Researcher: The target is pyrrolidone-carboxylate peptidase from Bacillota: MKILVTGFDPFGGETINPAWEAVKQLPETLNGATIKKIQIPTVFHDSADVVFKEIDTFSPDVVLCIGQAGGRVGVTPERVAINVDDARIPDNKGKQPIDVCIQPDGEPAYFSTLPIKAMVNNMKKEGVPSSVSNSAGTFVCNHIMYQVLYYLSKHYPESQGGFIHVPFIPTQVVDKPTEPSMSLDDIVKGLTSSLKTIVDYHGKNDDKLVGGQTH

The starting design is a 68-residue minibinder: GLSEEDLEAQEEREMKEAYKKAAKEAKEELKDMGDSKKDKKKRNVKYARIVQALFDRTYEEIQRRRAQ

The predicted pose of the binder on its target:
């Protein structure tokens, strides 16, 4: 089993991206799965181009993209991505699409094909605050989630895909007294738990569980 | 009642059904827009926004019922 995990490059004048810092700490193998980790540009469309090339060359069974969202109190698997770019700020190349369709021939939305509820439940059992998010926003994080699910639906329909948002880390909020944060160690613990759950549920899908339910 | 697993399965089913209903309604609402490349782009954005709004409303209703 092969899993592709992505994190973004630094954005907004920052020197690091904590989502990528957490991804770098993930193991290269986990419960028999090979984990490949890549950093992608915080740039509309360019991010997708990098991931598409990696999907084609690595042939992952799972694509899991990780990004940061301020204001969240826990690690949040995203349920859905929508076919809209609507950026309040420019990306790292100065692109700022306003109410622009991501893929003209794509669905209005794509659902995560990951076991997001099981991921949340297992993270909570391990002491990591977590919930399912119903909106990934309309910036590069939603863009890449949408693009990955669009691409997999067209070219790799047996492959799974999804997105997890992580909170700010404490150093990002020292001057933001009302903003929640989570330690990098707890974020890594949550992402590791999520990967274990993905591997476990992939085996159950191979067993073709009665009733045809997929979480 | 239902177990936590059964409630979660019911929620996922309701959310998927809400998406199908929202997509059908949005498609019908937007059917008379033109066929130019510019018109198709506008229709796709409106389509996604309508689907998202109905999806969010359905989720809030489900959470309200589960809290009772």
């Amino acid at each position: 089993m092969k899993i592709l995990v992505t994190g973004f490059d630094p954005f907004g004048g920052e020197t690091i991206n904590p989502a990528w810092e957490a991804v770098k700490q993930l193991p290269e193998t986990l419960n028999g799965a090979t984990i490949k980790k890549i950093q992608i540009p915080t740039v509309f469309h360019d991010s997708a181009d990098v991931v598409f090339k990696e999907i084609d060359t690595f042939s992952p069974d799972v694509v899991l993209c990780i990004g940061q969202a301020g204001g969240r109190v826990g690690v949040t698997p995203e349920r859905v991505a929508i076919n809209v770019d609507d950026a309040r700020i420019p990306d790292n190349k100065g692109k700022q699409p306003i109410d622009v369709c991501i893929q003209p021939d794509g669905e209005p939305a794509y659902f995560s094909t990951l076991p997001i509820k099981a991921m949340v439940n297992n993270m909570k059992k391990e002491g990591v605050p977590s919930s399912v998010s119903n909106s990934a926003g309309t910036f590069v994080c939603n863009h890449i989630m949408y693009q990955v699910l669009y691409y997999l639906s067209k070219h790799y329909p047996e492959s799974q895909g999804g997105f997890i948002h992580v909170p700010f880390i404490p150093t990002q909020v020292v001057d933001k007294p009302t903003e929640p944060s989570m330690s990098l160690d707890d974020i890594v613990k949550g992402l590791t738990s999520s990967l274990k759950t993905i591997v476990d549920y992939h085996g159950k899908n191979d067993d073709k569980l009665v009733g045809g339910q997929t979480h | 009642g239902l177990s936590e697993e059964d409630l979660e399965a019911q929620e996922e089913r309701e959310m998927k059904e809400a998406y199908k209903k929202a997509a059908k309604e949005a498609k019908e609402e937007l059917k008379d827009m033109g066929d130019s490349k510019k018109d198709k782009k506008k229709r796709n954005v409106k389509y996604a926004r309508i689907v998202q709004a109905l999806f969010d409303r359905t989720y809030e209703e489900i959470q309200r019922r589960r809290a009772q």

Where do they meet?

Modeller: All structures and outcomes here are computed, and none reflects a measured affinity. The target residues we will discuss are numbered 79 or higher, so lower numbers belong to the binder.

On binder helix 1, E8, E11, E12 and M15 face the target's R79, K117 and N121, while Y19 lies against a nonpolar patch of P108, A109 and F111. On helix 2, Y47, A48 and V51 gather around the target's P108, N44 and V45 meet C101, and R49 pairs with D86 and D99. Farther along, Q52 touches I82, F55 meets V80 and F111, and Y59 reaches N134.

Researcher: Is the A48L mutant predicted to be a stronger binder than the start, or a weaker one?

Modeller: A far weaker one. A48 sits against the target's N83 and P108, and with leucine the binder cannot be placed reliably. I infer that there is too little room for the larger side chain.

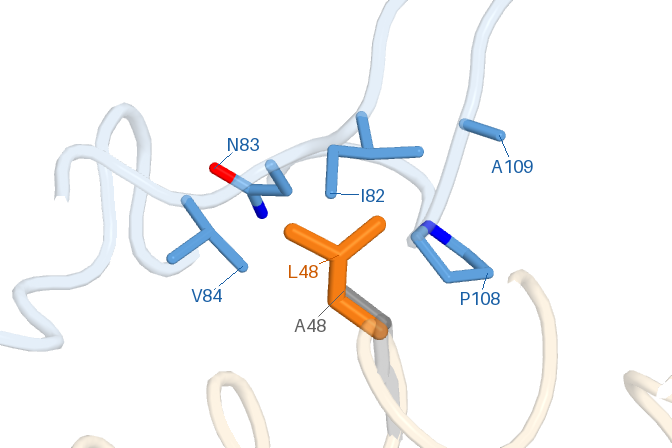
A48L laid onto the earlier design's pose, with the old side chain gray, the new one orange and target residues, including N83 and P108, blue. Dashes in these pictures mark polar contacts in a single prediction; only those that persist from model to model count as bonds in the text.

Researcher: Hypothetically, would A48M make binding worse or better?

Modeller: Far worse, by prediction, and its binding geometry is uncertain. Methionine is more flexible than leucine but still much larger than alanine, which again suggests crowding at N83 and P108.

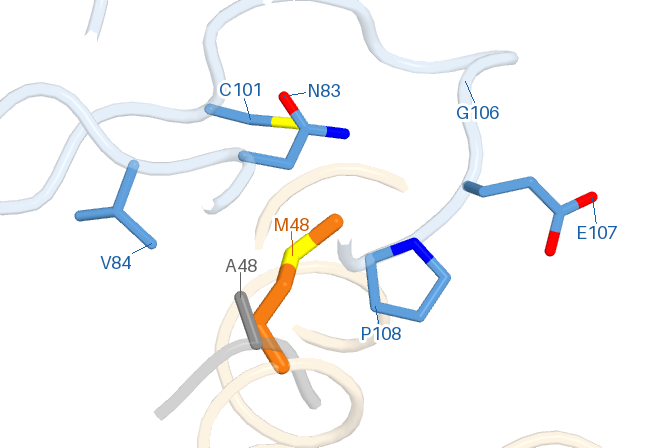
A48M with target residues N83, V84, C101 and P108.

Researcher: How would you tag V51Y: better, worse or tie?

Modeller: Worse, as modelled. V51 on helix 2 touches the target's P108, and the mutant has no dependable placement. A long aromatic side chain may fit poorly where the compact valine sits.

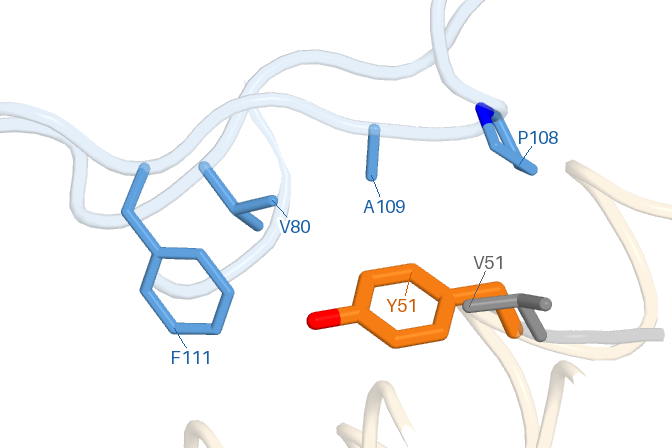
V51Y with target residues V80, P108, A109 and F111.

Researcher: Which better describes Y47F, a stronger binder or a weaker one?

Modeller: Neither; it is predicted to bind about equally. Both rings rest against the target's P108, so the hydroxyl seems dispensable. Elsewhere, E11 loses its salt bridge to K117. The start remains the running best.

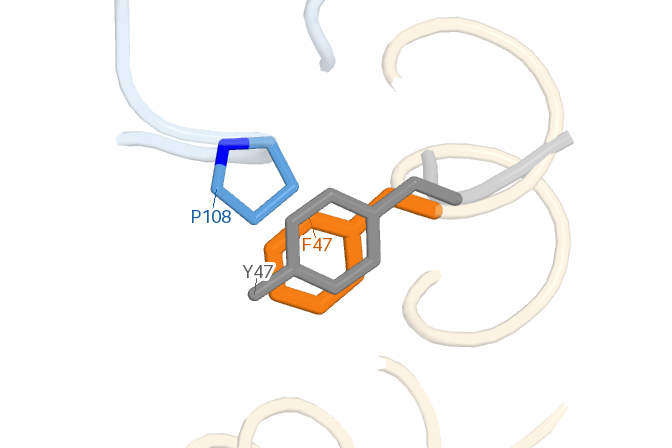
Y47F with target residue P108.

Researcher: Would E11Q make this binder worse or better?

Modeller: Worse, in the prediction. E11 on helix 1 forms a salt bridge with the target's K117, and the neutral glutamine leaves the complex poorly defined. The charge may help, though Y47F ties without that bridge, so the bridge alone is an incomplete explanation.

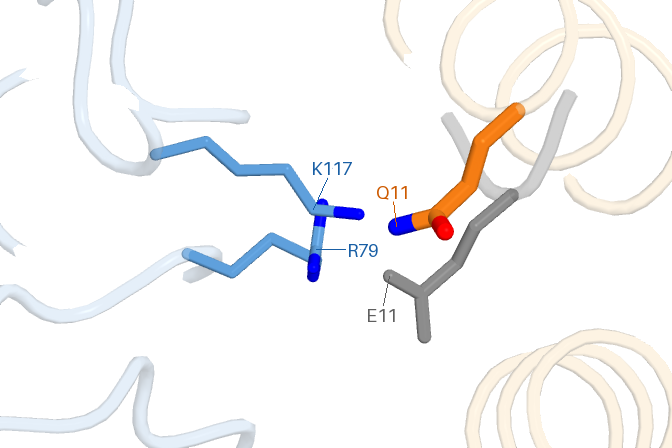
E11Q with target residues R79 and K117.

Researcher: Better, worse or tie for N44W/R49F?

Modeller: Far worse, as computed. On helix 2, N44 touches the target's C101 and hydrogen-bonds to the P104 backbone, while R49 forms salt bridges with D86 and D99. The mutant trades both polar side chains for bulky aromatics and has no trustworthy pose. Neither mutation can be blamed individually.

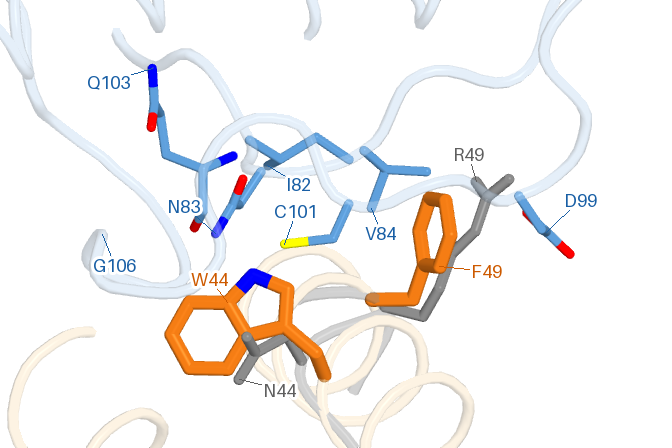
N44W/R49F laid onto the earlier design's pose, with target residues V84, D99 and C101.

Researcher: Is K16R stronger or weaker than the running best?

Modeller: Predicted stronger. K16 on helix 1 has no lasting contact with the target, whereas arginine lies against F111, plausibly because its flat guanidinium group suits an aromatic ring. E11 gains contact with R79 and F55 with A109, although E8 loses its hydrogen bond to N121. K16R is carried forward.

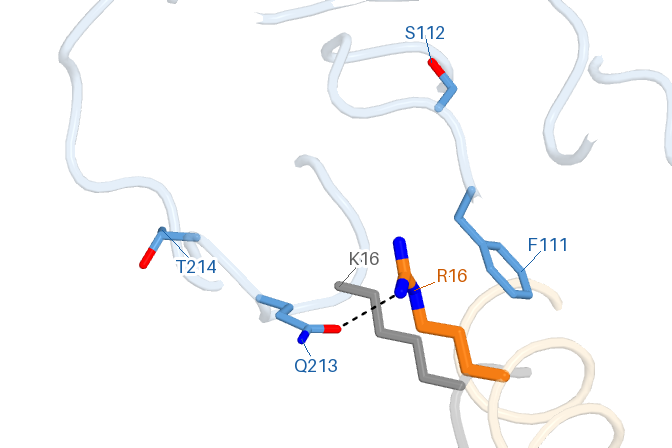
K16R with target residues F111, S112, Q213 and T214.

Researcher: Would you expect E8K/F55V to make binding worse or better?

Modeller: I would expect far worse binding. E8 lies against the target's K117, and F55 covers V80, I82, A109 and F111. The mutant's arrangement is too uncertain to read. Lysine may repel K117 and valine may be too short for the nonpolar patch, but their effects cannot be separated.

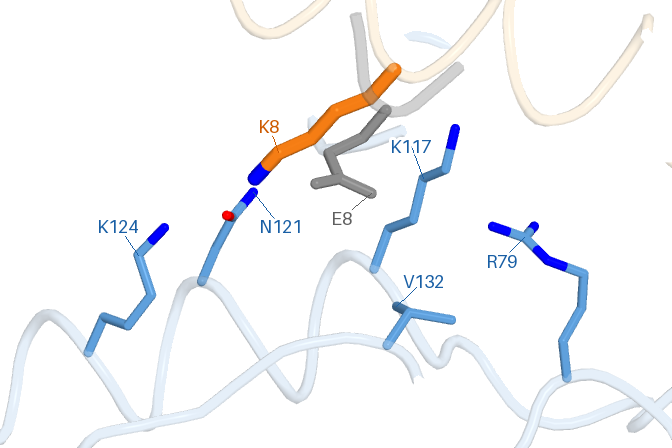
E8K with target residues R79, K117, N121 and K124.

Researcher: Which tag fits Y19W: better, worse or tie?

Modeller: Worse, by prediction. Y19 hydrogen-bonds to the target's E107 and touches P108, A109 and F111. Tryptophan keeps only A109 and F111, while E11 loses its contact and salt bridge with R79, and F55 loses A109. Tyrosine's smaller ring and hydroxyl appear to suit this polar edge of the patch.

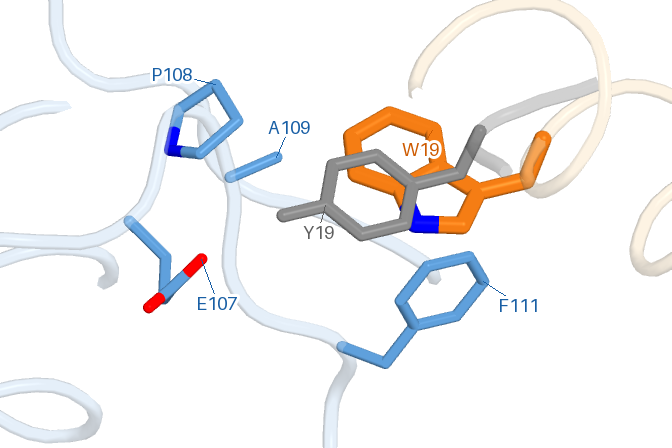
Y19W with target residues E107, P108, A109 and F111.

Researcher: Does L54A give a stronger binder or a weaker one?

Modeller: A stronger one, as modelled. Neither leucine nor alanine at this helix 2 position holds a contact with the target, and E11 loses its interactions with R79, so the contacts do not explain the gain. L54A joins K16R in the running best.

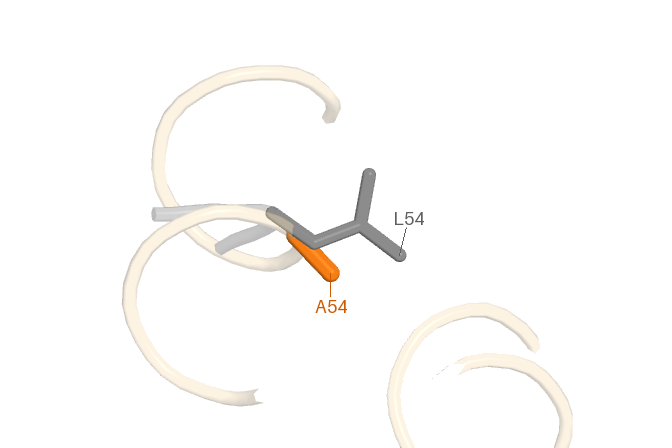
L54A, with no target residue close enough to be drawn.

Researcher: Hypothetically, is binding worse or better with M15Q?

Modeller: Far worse, in the prediction. M15 on helix 1 rests against the target's R79 and N134, while glutamine only grazes those residues and F111. The two are similar in size, so methionine's nonpolar character probably matters. Even a charged residue such as arginine offers a hydrocarbon stretch to lean on.

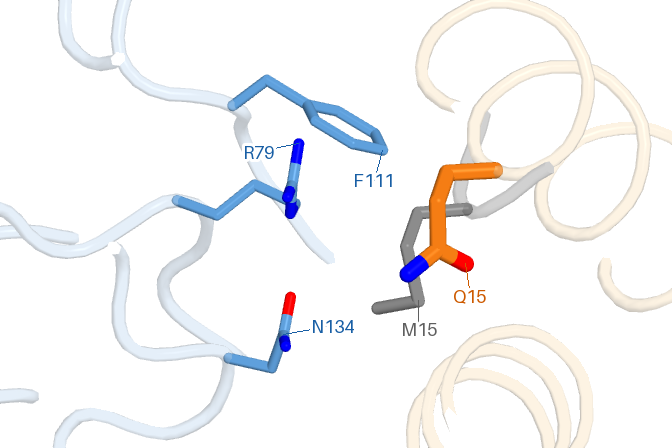
M15Q with target residues R79, F111 and N134.

Researcher: Tag D6E/F55L as better, worse or tie.

Modeller: Better, as computed. Position 6 on helix 1 has no persistent target contact either way. L55 keeps V80 and F111 but gives up I82 and A109. Meanwhile Y19 gains a hydrogen bond to the A109 backbone, and M15 loses N134. Leucine may let its neighbours settle differently, but neither mutation can take the credit alone. Both are carried forward.

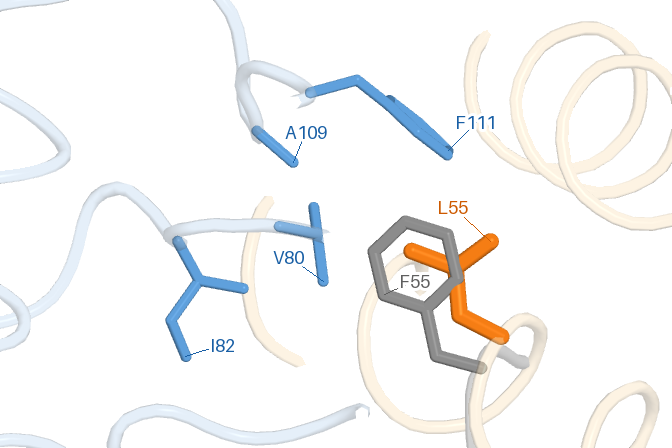
F55L with target residues V80, I82, A109 and F111.

Researcher: On this running best, is A48L stronger or weaker?

Modeller: Predicted far weaker. Leucine keeps the target's P108 but loses N83, and the binder shifts. M15 regains N134, but Y19 loses its bond to A109, N44 leaves C101 and V45 leaves D99. Extra bulk here seems to push the surrounding interface out of place.

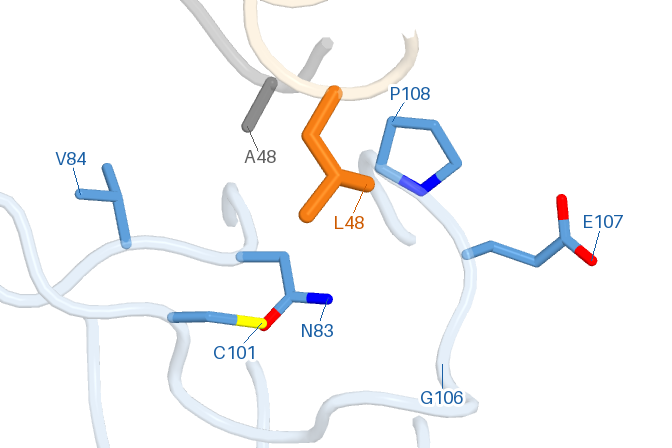
A48L with target residues N83, V84, C101 and P108.

Researcher: Would R16K/R49Y make the binder worse or better?

Modeller: Neither, by prediction. Lysine now touches the target's F111 as arginine does. Y49 exchanges the salt bridges to D86 and D99 for contact with V84 and D99 and a hydrogen bond to D99. V45 gains V84 and Q52 bonds to the N134 backbone, while A48 loses P108. The mutations could each be neutral or could offset one another, and neither is kept.

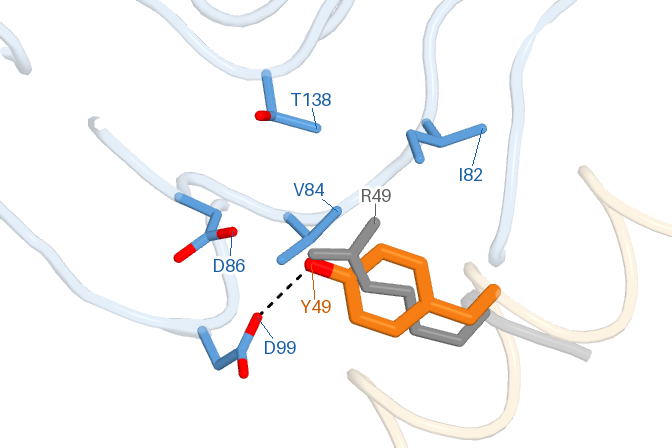
R49Y with target residues V84, D86 and D99.

Researcher: Is Y47I tagged better, worse or tie?

Modeller: Better, as modelled. Isoleucine touches the target's P108 just as tyrosine does. Around it, K27 reaches P108 while V51 lets go, V45 gains V84, and Q52 hydrogen-bonds to the N134 backbone. Since phenylalanine only ties on the starting design, a smaller aliphatic side chain may seat helix 2 better than a ring. Y47I enters the running best.

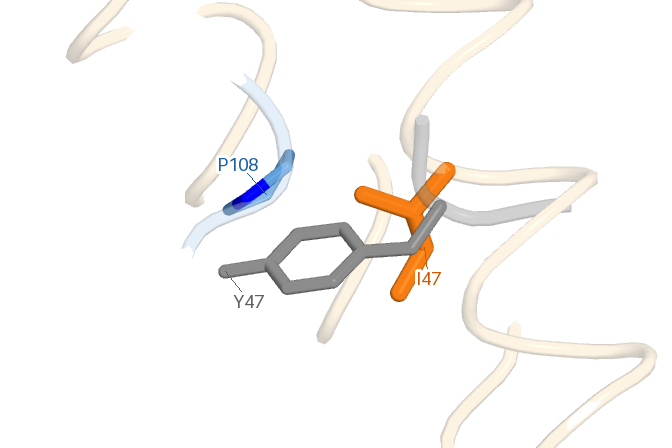
Y47I with target residue P108.

Researcher: Which describes R49K, stronger or weaker?

Modeller: Neither; predicted binding is about equal. Lysine keeps the salt bridge to the target's D99 and loses the one to D86, while K41 gains contact with C101. The D86 bridge therefore looks dispensable. R49 stays.

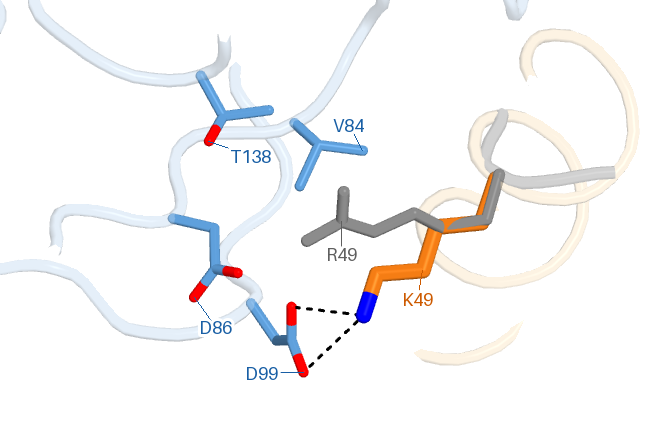
R49K with target residues V84, D86, D99 and T138.

Researcher: Would E12H/R16M leave binding worse or better?

Modeller: Worse, as computed. The salt bridge from E12 to the target's R79 becomes a hydrogen bond from histidine. Methionine at 16 keeps F111 but lacks arginine's contact with H215. V51 regains P108, but the hydrogen bonds from E8 to N121 and Q52 to N134 disappear. Losing the charge pair is a plausible cost, though either mutation could be responsible, and neither is kept.

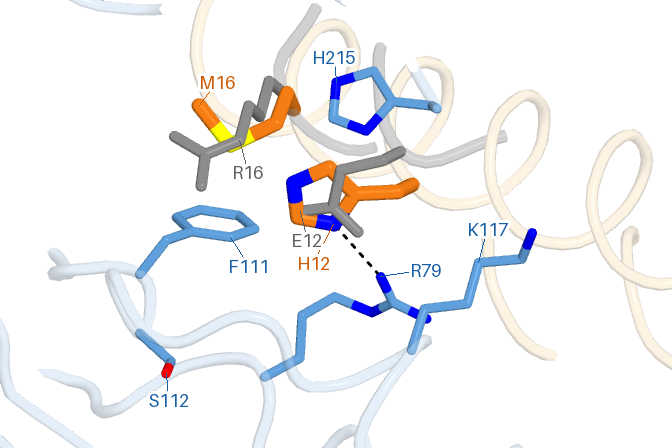
E12H/R16M with target residues R79, F111, K117 and H215.

Researcher: Which design ranks best overall?

Modeller: The D6E/K16R/Y47I/L54A/F55L mutant, which is predicted to bind far better than the start and has a confidently modelled interface: GLSEEELEAQEEREMREAYKKAAKEAKEELKDMGDSKKDKKKRNVKIARIVQAALDRTYEEIQRRRAQ

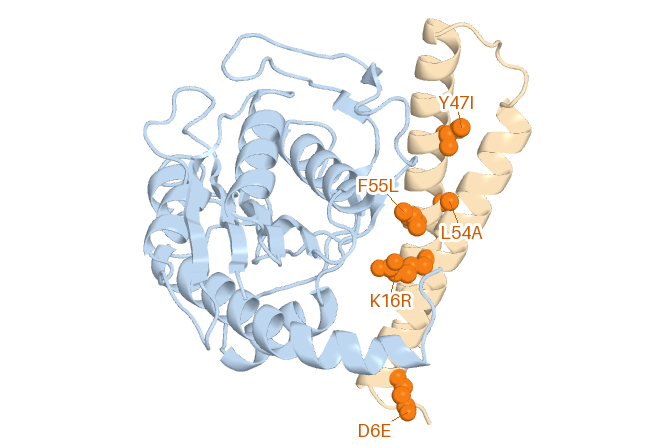
The whole final complex, with the target pale blue, the binder pale orange and the side chains that differ from the start as orange spheres.

Researcher: What does this target want from a binder?

Modeller: The predictions favor closely fitted nonpolar contact around the target's P108, A109 and F111, flanked by complementary charges. On helix 1, that means tyrosine at 19, methionine at 15 against R79, and arginine at 16 against F111. They also favor glutamates at 8, 11 and 12, facing K117 and R79, though only position 11 is examined alone.

On helix 2, they favor a tiny alanine at 48 and isoleucine at 47 beside P108, with valine over tyrosine at 51. Leucine serves at 55, with the caveat that it arrives together with D6E. Position 49 accepts arginine or lysine, and perhaps tyrosine, all of which keep a polar link to the target's D99. N44 and Q52 supply hydrogen bonds to the target backbone, and alanine is preferred to leucine at 54 despite having no steady contact.

The clearest things to avoid, by these predictions, are bulk at 48 and glutamine at 15, followed by tryptophan at 19, tyrosine at 51 and glutamine at 11. The pairs N44W/R49F and E8K/F55V are also strongly disfavored.